# Mutating a minibinder against phage baseplate assembly protein V

Our target is phage baseplate assembly protein V, from Escherichia coli.

Target sequence: MAQSDDEYAAAENARRLRDAVKRGTIAAVKMNPPRCRVSFGGEHQSGWLQWFTHATSERVDWSAPSVGDPVTVVSEGGDTRNGVVMLGLHIDDKAPPSNDPHDHVTAYCDGATMTYNTKNHTLTWQGVPDGVVKILGESEIEIFGRADVTINSENG

Starting minibinder: SGDRLERISRGWNAFVRLMIKAANQPSSDRPKLYRLFVEFIEITQELLQMIEEGADEDDLDEKERRLQEIFEEIERAVNS

Predicted structure:
Amino acid sequence: MAQSDDEYAAAENARRLRDAVKRGTIAAVKMNPPRCRVSFGGEHQSGWLQWFTHATSERVDWSAPSVGDPVTVVSEGGDTRNGVVMLGLHIDDKAPPSNDPHDHVTAYCDGATMTYNTKNHTLTWQGVPDGVVKILGESEIEIFGRADVTINSENG
Amino acid sequence: SGDRLERISRGWNAFVRLMIKAANQPSSDRPKLYRLFVEFIEITQELLQMIEEGADEDDLDEKERRLQEIFEEIERAVNS
């Protein structure tokens, strides 16, 4: 019994550690306070958990996850009633979208990007073939340049 | 051994509590914390795989030492 108890405790610790990092998908999001729930493929879901997003010293990004997003839950011993959701942790693409440390890039799965470079002070929105960029104001849209403002089209 | 797994489990739970604390804080250190969190998770998973595969105790000790170093860096960043 004593040897069996020690073996049981070690097995339980190993199981809890294996369960402490679980992949799932966002099942629900609420914003007051900002929390999400994660599904692991069945009817059971996590508790209402906080998420942790990437930020850099040159910018702060914040966005809520969307229902259906693949995420990773980090918890104590696999108890997903408590823990935290890591956004972007299990993205398999290890290549960065830029090798310039001053680029701040949002890269979309279709290849579109939005980049601000803090060294050369340049904002670029780059679409994809046949993609559309819309700027929609519900009141005024103002564009002011101290120098030139230029709008060009290859199709005139 | 069972003692090693118990140490790793306690360290993991303390790590998760620091992550939760960090999520509740606005902080200019978030880029550093994100990298440290990912590294802690990855090394812990590697350590568990090494234990399952029967790696040398010296190799396991080295991984645990790295985990402790990363944990202390996280702790300084969260609690400072």

Every structure and binding outcome here is a computed prediction, untested by experiment.

## A22V + I41L

The starting design is our first reference. Its A22 grazes target F52, and I41 grazes target V21, V74 and L89. Placed in the reference, A22V + I41L shifts predicted binding unfavorably. No reliable pose emerges, so we cannot tell why, and we keep the reference.

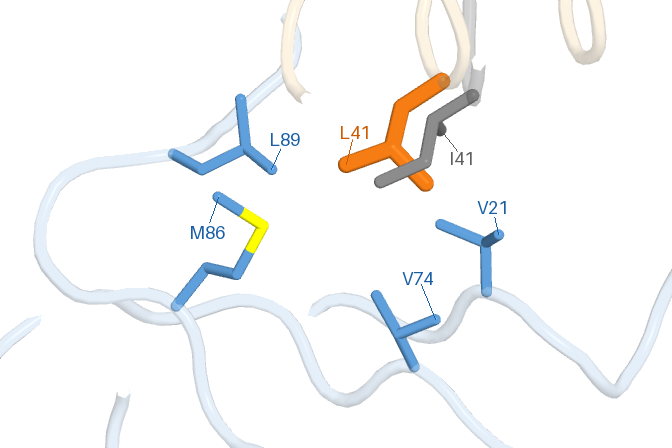
I41L near target V21, V74, M86 and L89, with the old side chain gray, the new one orange and target residues blue. Only one of the repeated predictions is pictured each time, with dashes for its possible hydrogen bonds; the description keeps to bonds found in a majority of the models.

## R17S + R30L + F37N

Binder R17 forms a salt bridge with target E76, R30 rests on target F52 and A55, and F37 also meets that F52. These mutations are expected to lower affinity sharply. The pose becomes uncertain; losing a charge pair and an aromatic contact together may be too much.

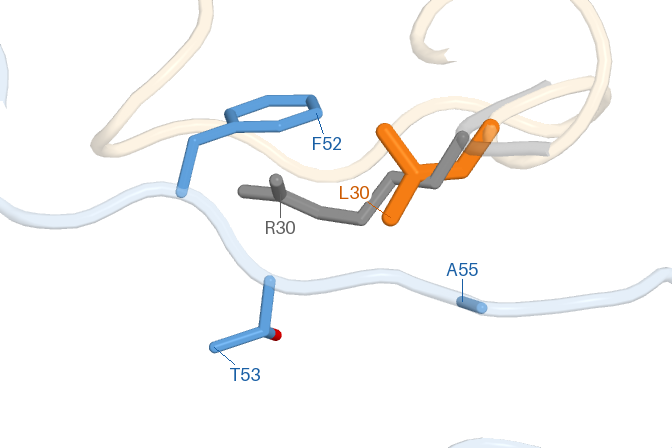
R30L, overlaid on the earlier pose, near target F52, T53 and A55.

## Q45L

Q45, on the binder's second helix, just brushes target V21. With Q45L, predicted binding deteriorates relative to the reference. Leucine finds no stable contact, so extra hydrophobicity apparently buys nothing here.

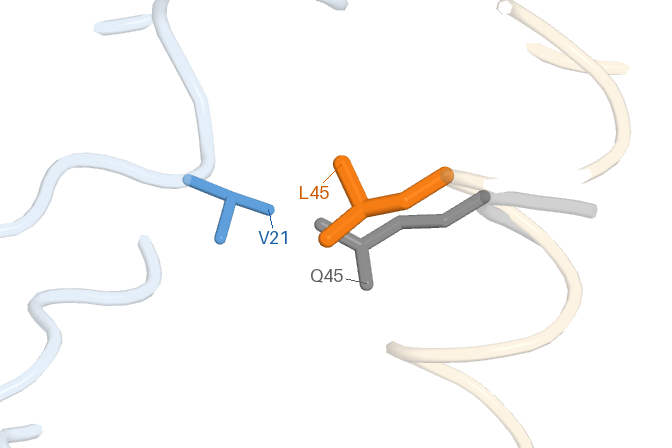
Q45L near target V21.

## P31D + E42K

Binder P31 lies against target A55 and T56, while E42 has no regular partner. P31D + E42K leaves predicted binding about where it was. Aspartate hydrogen-bonds to target H54 and lysine grazes target I91, perhaps only offsetting the lost proline packing. We carry neither forward.

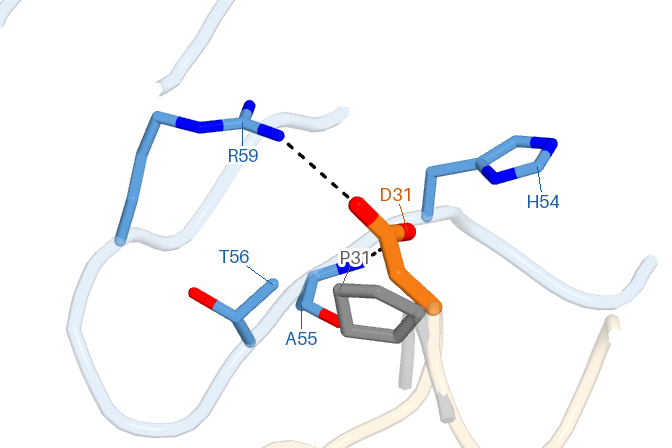
P31D near target H54, A55 and T56, with the old binder overlaid on the new pose.

## N24T + Y34N

Binder N24 hydrogen-bonds to target Q50. Y34 covers target F52, T53, H54 and M86 and hydrogen-bonds to the backbone of target L87. This pair is expected to lower affinity. We get no dependable pose, and I suspect asparagine is too small to replace the ring, though either mutation could contribute.

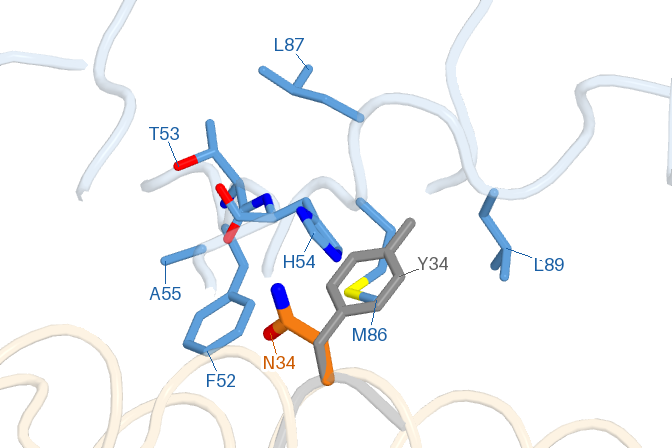
Y34N, overlaid on the earlier pose, near target F52, H54, M86 and L87.

## L5H + R17S

Binder L5 touches target A14, and R17 pairs with target E76. Against the reference, modelled binding deteriorates. Histidine still reaches target A14, but serine has no lasting contact, making the missing salt bridge the likelier cause.

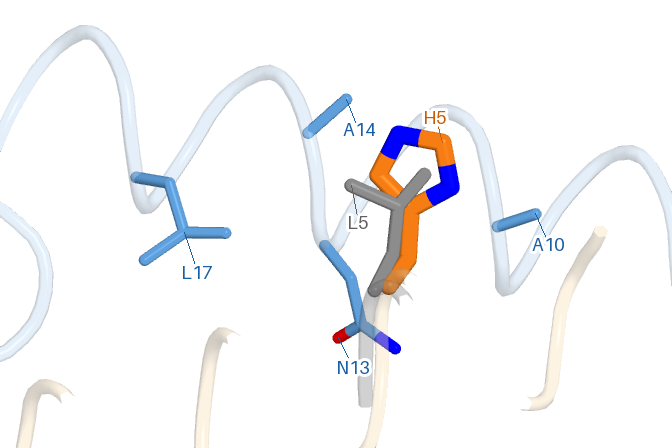
L5H near target A10, N13, A14 and L17.

## M19A

M19, on the binder's first helix, sits against target V74, V84 and M86. Placed in the reference, M19A shifts predicted binding favorably. Alanine retains only target V84, but binder I41 now packs against target V74. Removing bulk may let the helices settle closer to this hydrophobic patch. This becomes our reference.

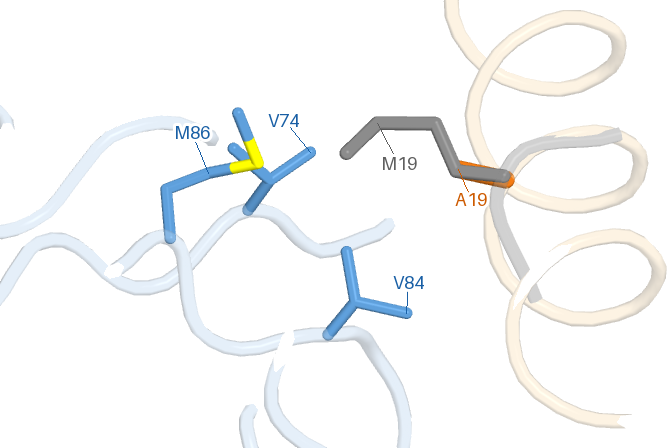
M19A near target V74, V84 and M86.

## E6A + S9L + P31A

Binder E6 skims target N13, S9 contacts target N13 and L17, and P31 rests on target A55. Together, these mutations are expected to raise affinity. Leucine adds target R16, while both alanines touch only lightly. Elsewhere, binder N13 gains a hydrogen bond to the backbone of target G77, and binder R17 packs against target E76. Leucine's larger nonpolar surface plausibly helps, though it is not isolated. All three enter the reference.

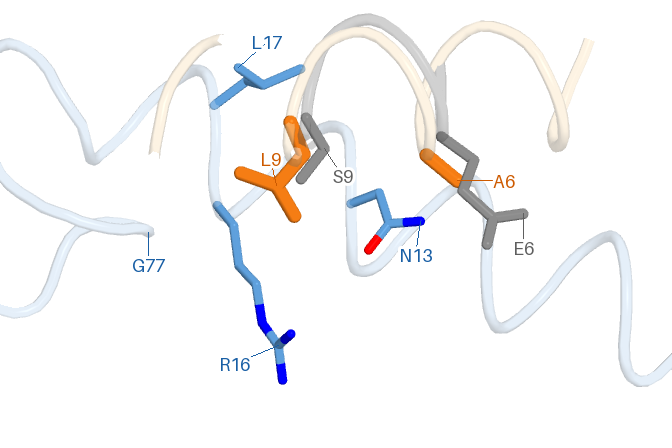
S9L and E6A near target N13, R16 and L17.

## A6G + N13R + L48A

Binder A6 brushes target N13, binder N13 holds target E76 and G77, and L48 lies on target L17 and R18. Here predicted binding falls far below the reference. Arginine loses the backbone hydrogen bond and brings positive charge near target R16. Alanine barely reaches target L17, and glycine loses contact. Repulsion and lost packing probably add up.

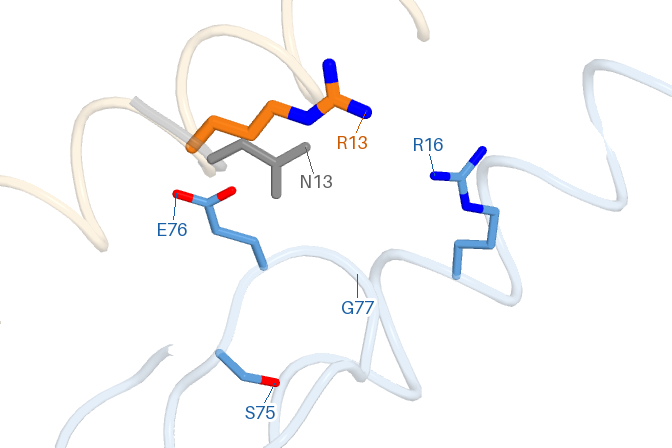
N13R near target R16, E76 and G77.

## G11L + A23L + E72A

Binder A23 touches target Q50; G11 and E72 make no consistent target contact. These mutations leave predicted binding essentially where it was. L23 spreads over target Q50, W51, F52 and V84, while the other two stay unengaged. More contact need not mean a better design, and our reference stands.

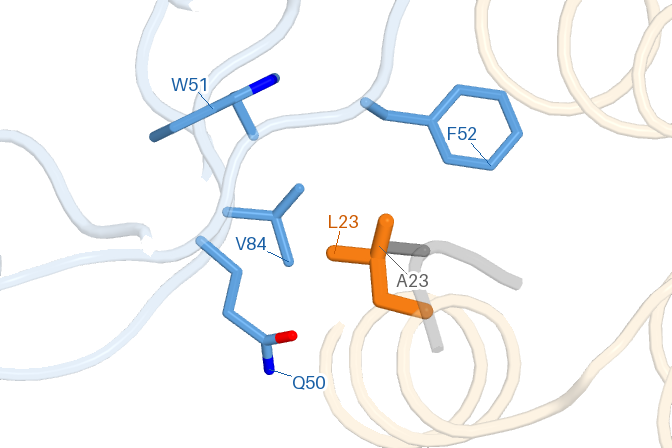
A23L near target Q50, W51, F52 and V84.

## L5E + S28P

Binder L5 lies over target A10 and A14, and S28, in a loop, skims target T56 and S57. L5E + S28P is expected to lower affinity. Proline keeps the light contacts, but glutamate loses target A14. A charge probably suits this alanine surface poorly, though proline could also strain the loop.

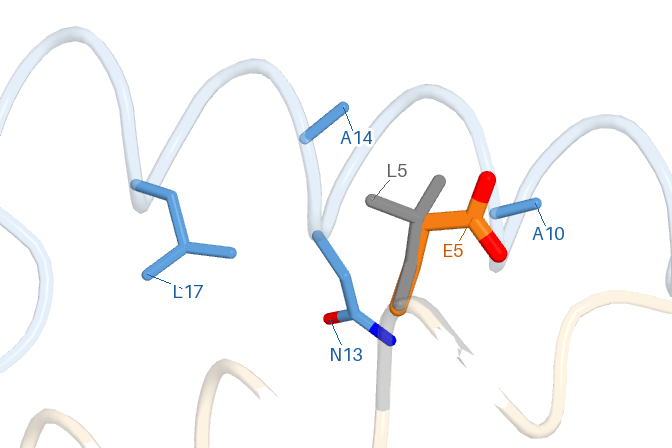
L5E near target A10 and A14.

## I8A + W12F

Binder I8 touches target L17. W12 covers target L17, A20, V21 and V74 and hydrogen-bonds to the backbone of target S75. Relative to the reference, predicted binding improves. Phenylalanine keeps those hydrophobic partners without the hydrogen bond, and alanine only grazes target L17. Binder V16, I20 and T44 gain packing on target V74, V84 and L17, respectively. Smaller side chains may again allow a closer fit. We adopt both.

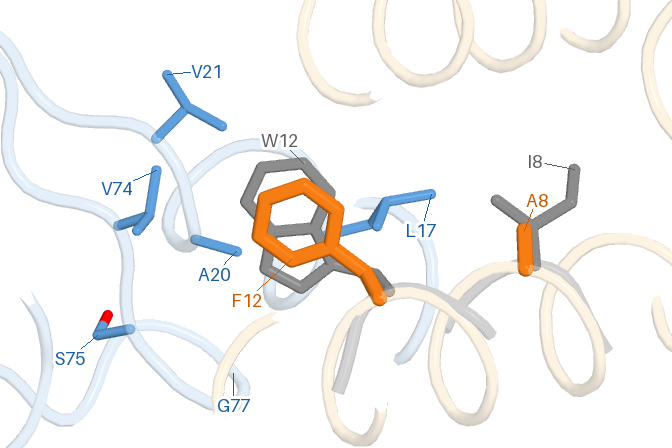
W12F and I8A near target L17, A20, V21 and V74.

## A6L + F12H + F37W

Binder A6 grazes target N13, F12 occupies the hydrophobic patch we just saw, and F37 meets target F52 and M86. Placed in the reference, this set shifts predicted binding unfavorably. Histidine restores the bond to target S75 but loses target V21 and V74. Leucine and tryptophan keep their predecessors' partners, while binder L33 loses target F52. Nonpolar coverage seems to matter more at position 12 than that bond.

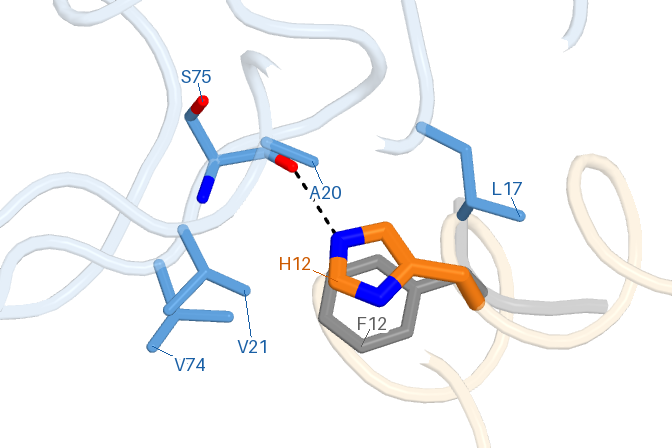
F12H near target L17, V21, V74 and S75.

## A23L

Now we take A23L alone, where the binder's alanine touches target Q50. It is expected to leave affinity roughly intact. Leucine adds target F52 and V84, and the contacts do not explain why that brings no gain. We keep alanine.

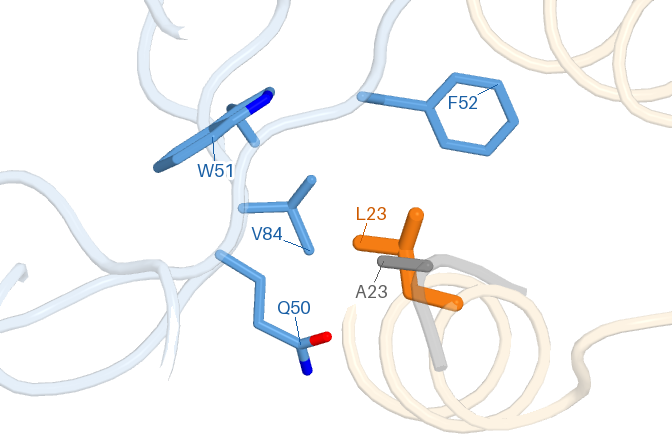
A23L near target Q50, F52 and V84.

## N13L + R17S

Binder N13 and R17 both engage target E76, and the asparagine also bonds to the backbone of target G77. Compared with the reference, modelled binding deteriorates. Leucine still touches target E76, but the hydrogen bond and salt bridge disappear, along with some packing elsewhere. This target loop appears to need polar partners.

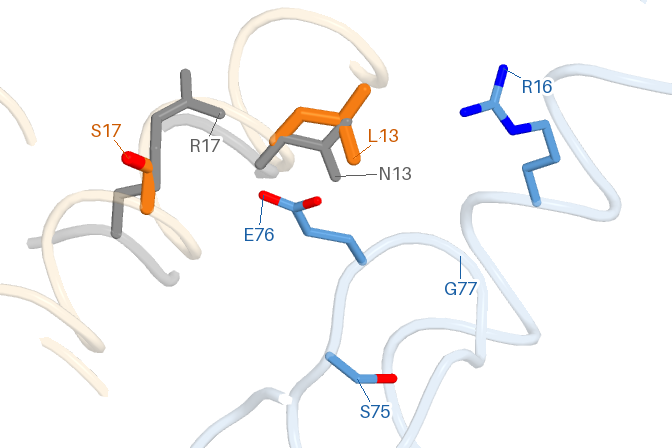
N13L and R17S near target E76 and G77.

## I20R + F37M

Binder I20 sits on target G83 and V84, and F37 on target F52 and M86. The pair leaves predicted binding about where it was. Both keep their partners, and arginine adds a salt bridge to target E76. Long, flexible side chains can apparently supply this packing, but the reference stays.

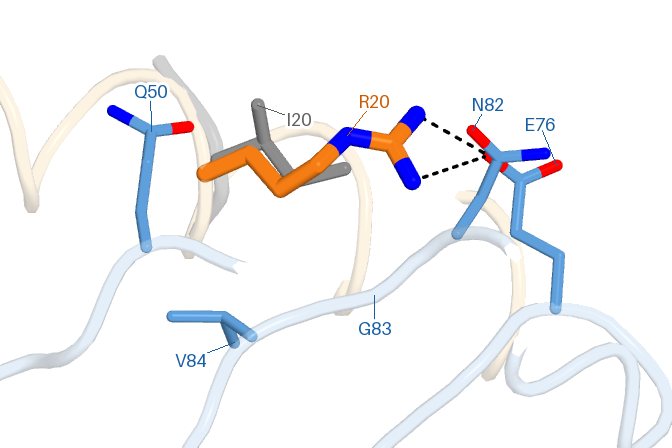
I20R near target E76, G83 and V84.

## G2L + L9M + I20F

Binder G2 brushes target A10, L9 spans target N13, R16 and L17, and I20 covers target G83 and V84. These mutations are expected to lower affinity. L2 reaches target D6, A9 and A10, but methionine loses target L17 and phenylalanine loses target G83. Gains at the helix tip seemingly cannot repay losses nearer the center.

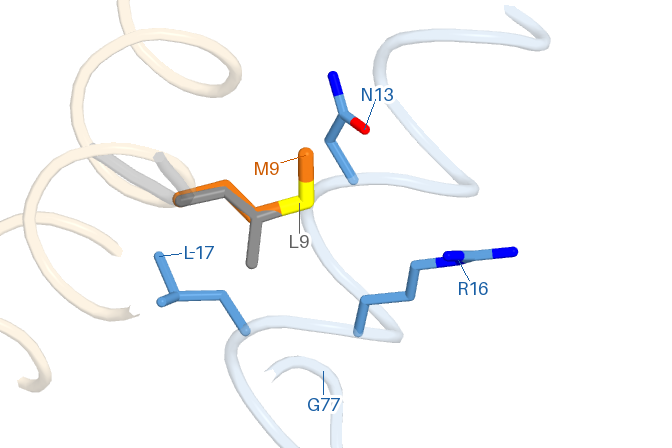
L9M near target N13, R16 and L17.

## N24S + R30Y + A31P

Binder N24 bonds to target Q50, R30 lies on target F52 and A55, and A31 grazes that A55. Relative to the reference, predicted binding is much the same. Serine gives up its bond, tyrosine gains one to the backbone of target T53, and proline packs against target A55. These may cancel, and we adopt none.

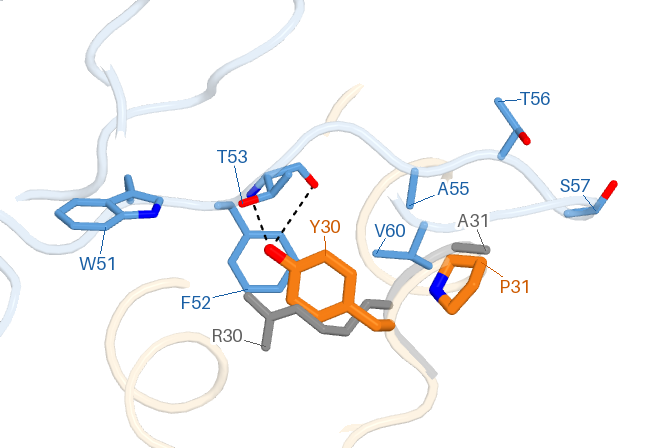
R30Y and A31P near target F52, T53 and A55.

## A8V + N13F + A23L

Binder A8 skims target L17, N13 engages target E76 and G77, and A23 touches target Q50. Placed in the reference, this combination shifts predicted binding unfavorably. Valine still only skims, and leucine adds contacts as before. Phenylalanine lies against target R16, E76 and G77 without a hydrogen bond, and binder V16 loses target V74. Since A23L alone is neutral, I suspect N13F most.

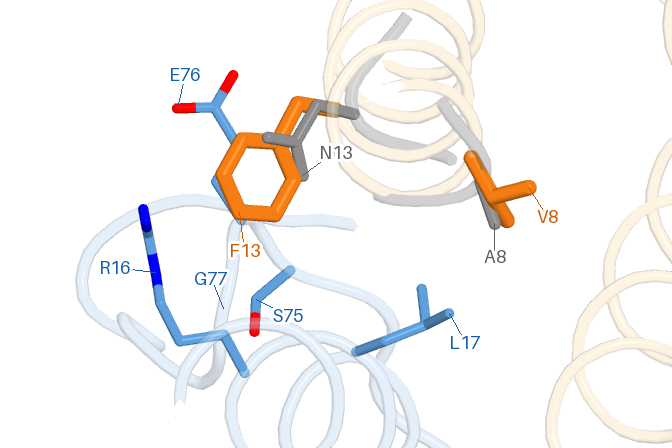
N13F and A8V near target R16, L17, E76 and G77.

## What the predictions favor

Our best design carries E6A + I8A + S9L + W12F + M19A + P31A. Its modelled interface is confident, and its predicted binding is far better than at the start.

Final sequence: SGDRLARALRGFNAFVRLAIKAANQPSSDRAKLYRLFVEFIEITQELLQMIEEGADEDDLDEKERRLQEIFEEIERAVNS

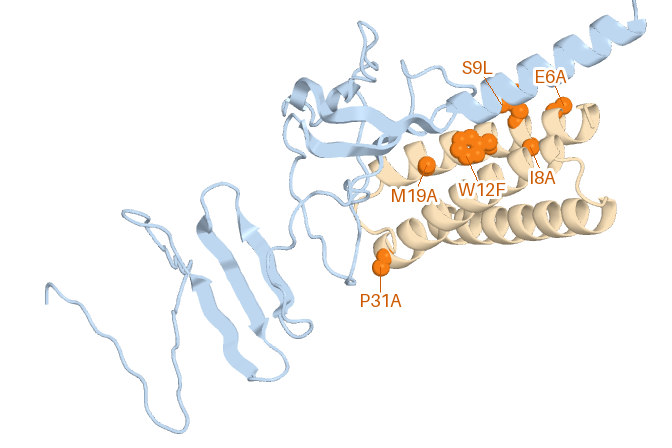
The final complex, with the target pale blue, the binder pale orange and side chains that differ from the start as orange spheres.

The predictions favor a compact hydrophobic center. Binder L9, F12, V16, I41 and L48 cover the surface formed by target L17, A20, V21 and V74, with alanines at 8 and 19 apparently making room. Binder L5 covers target A10 and A14. Around target F52 and M86, they favor tyrosine at binder position 34, with its bond to the backbone of target L87, and phenylalanine or methionine at 37.

At target E76 and G77, they favor polar partners: asparagine at binder position 13 and arginine at 17. Every variant replacing either fares worse, although other mutations always come along. Binder positions 23, 30 and 31 look more tolerant.

Finally, the predictions argue against positive charge beside target R16, polar replacements at binder positions 5 and 12, leucine at 45, and bulk added merely to touch more of the target.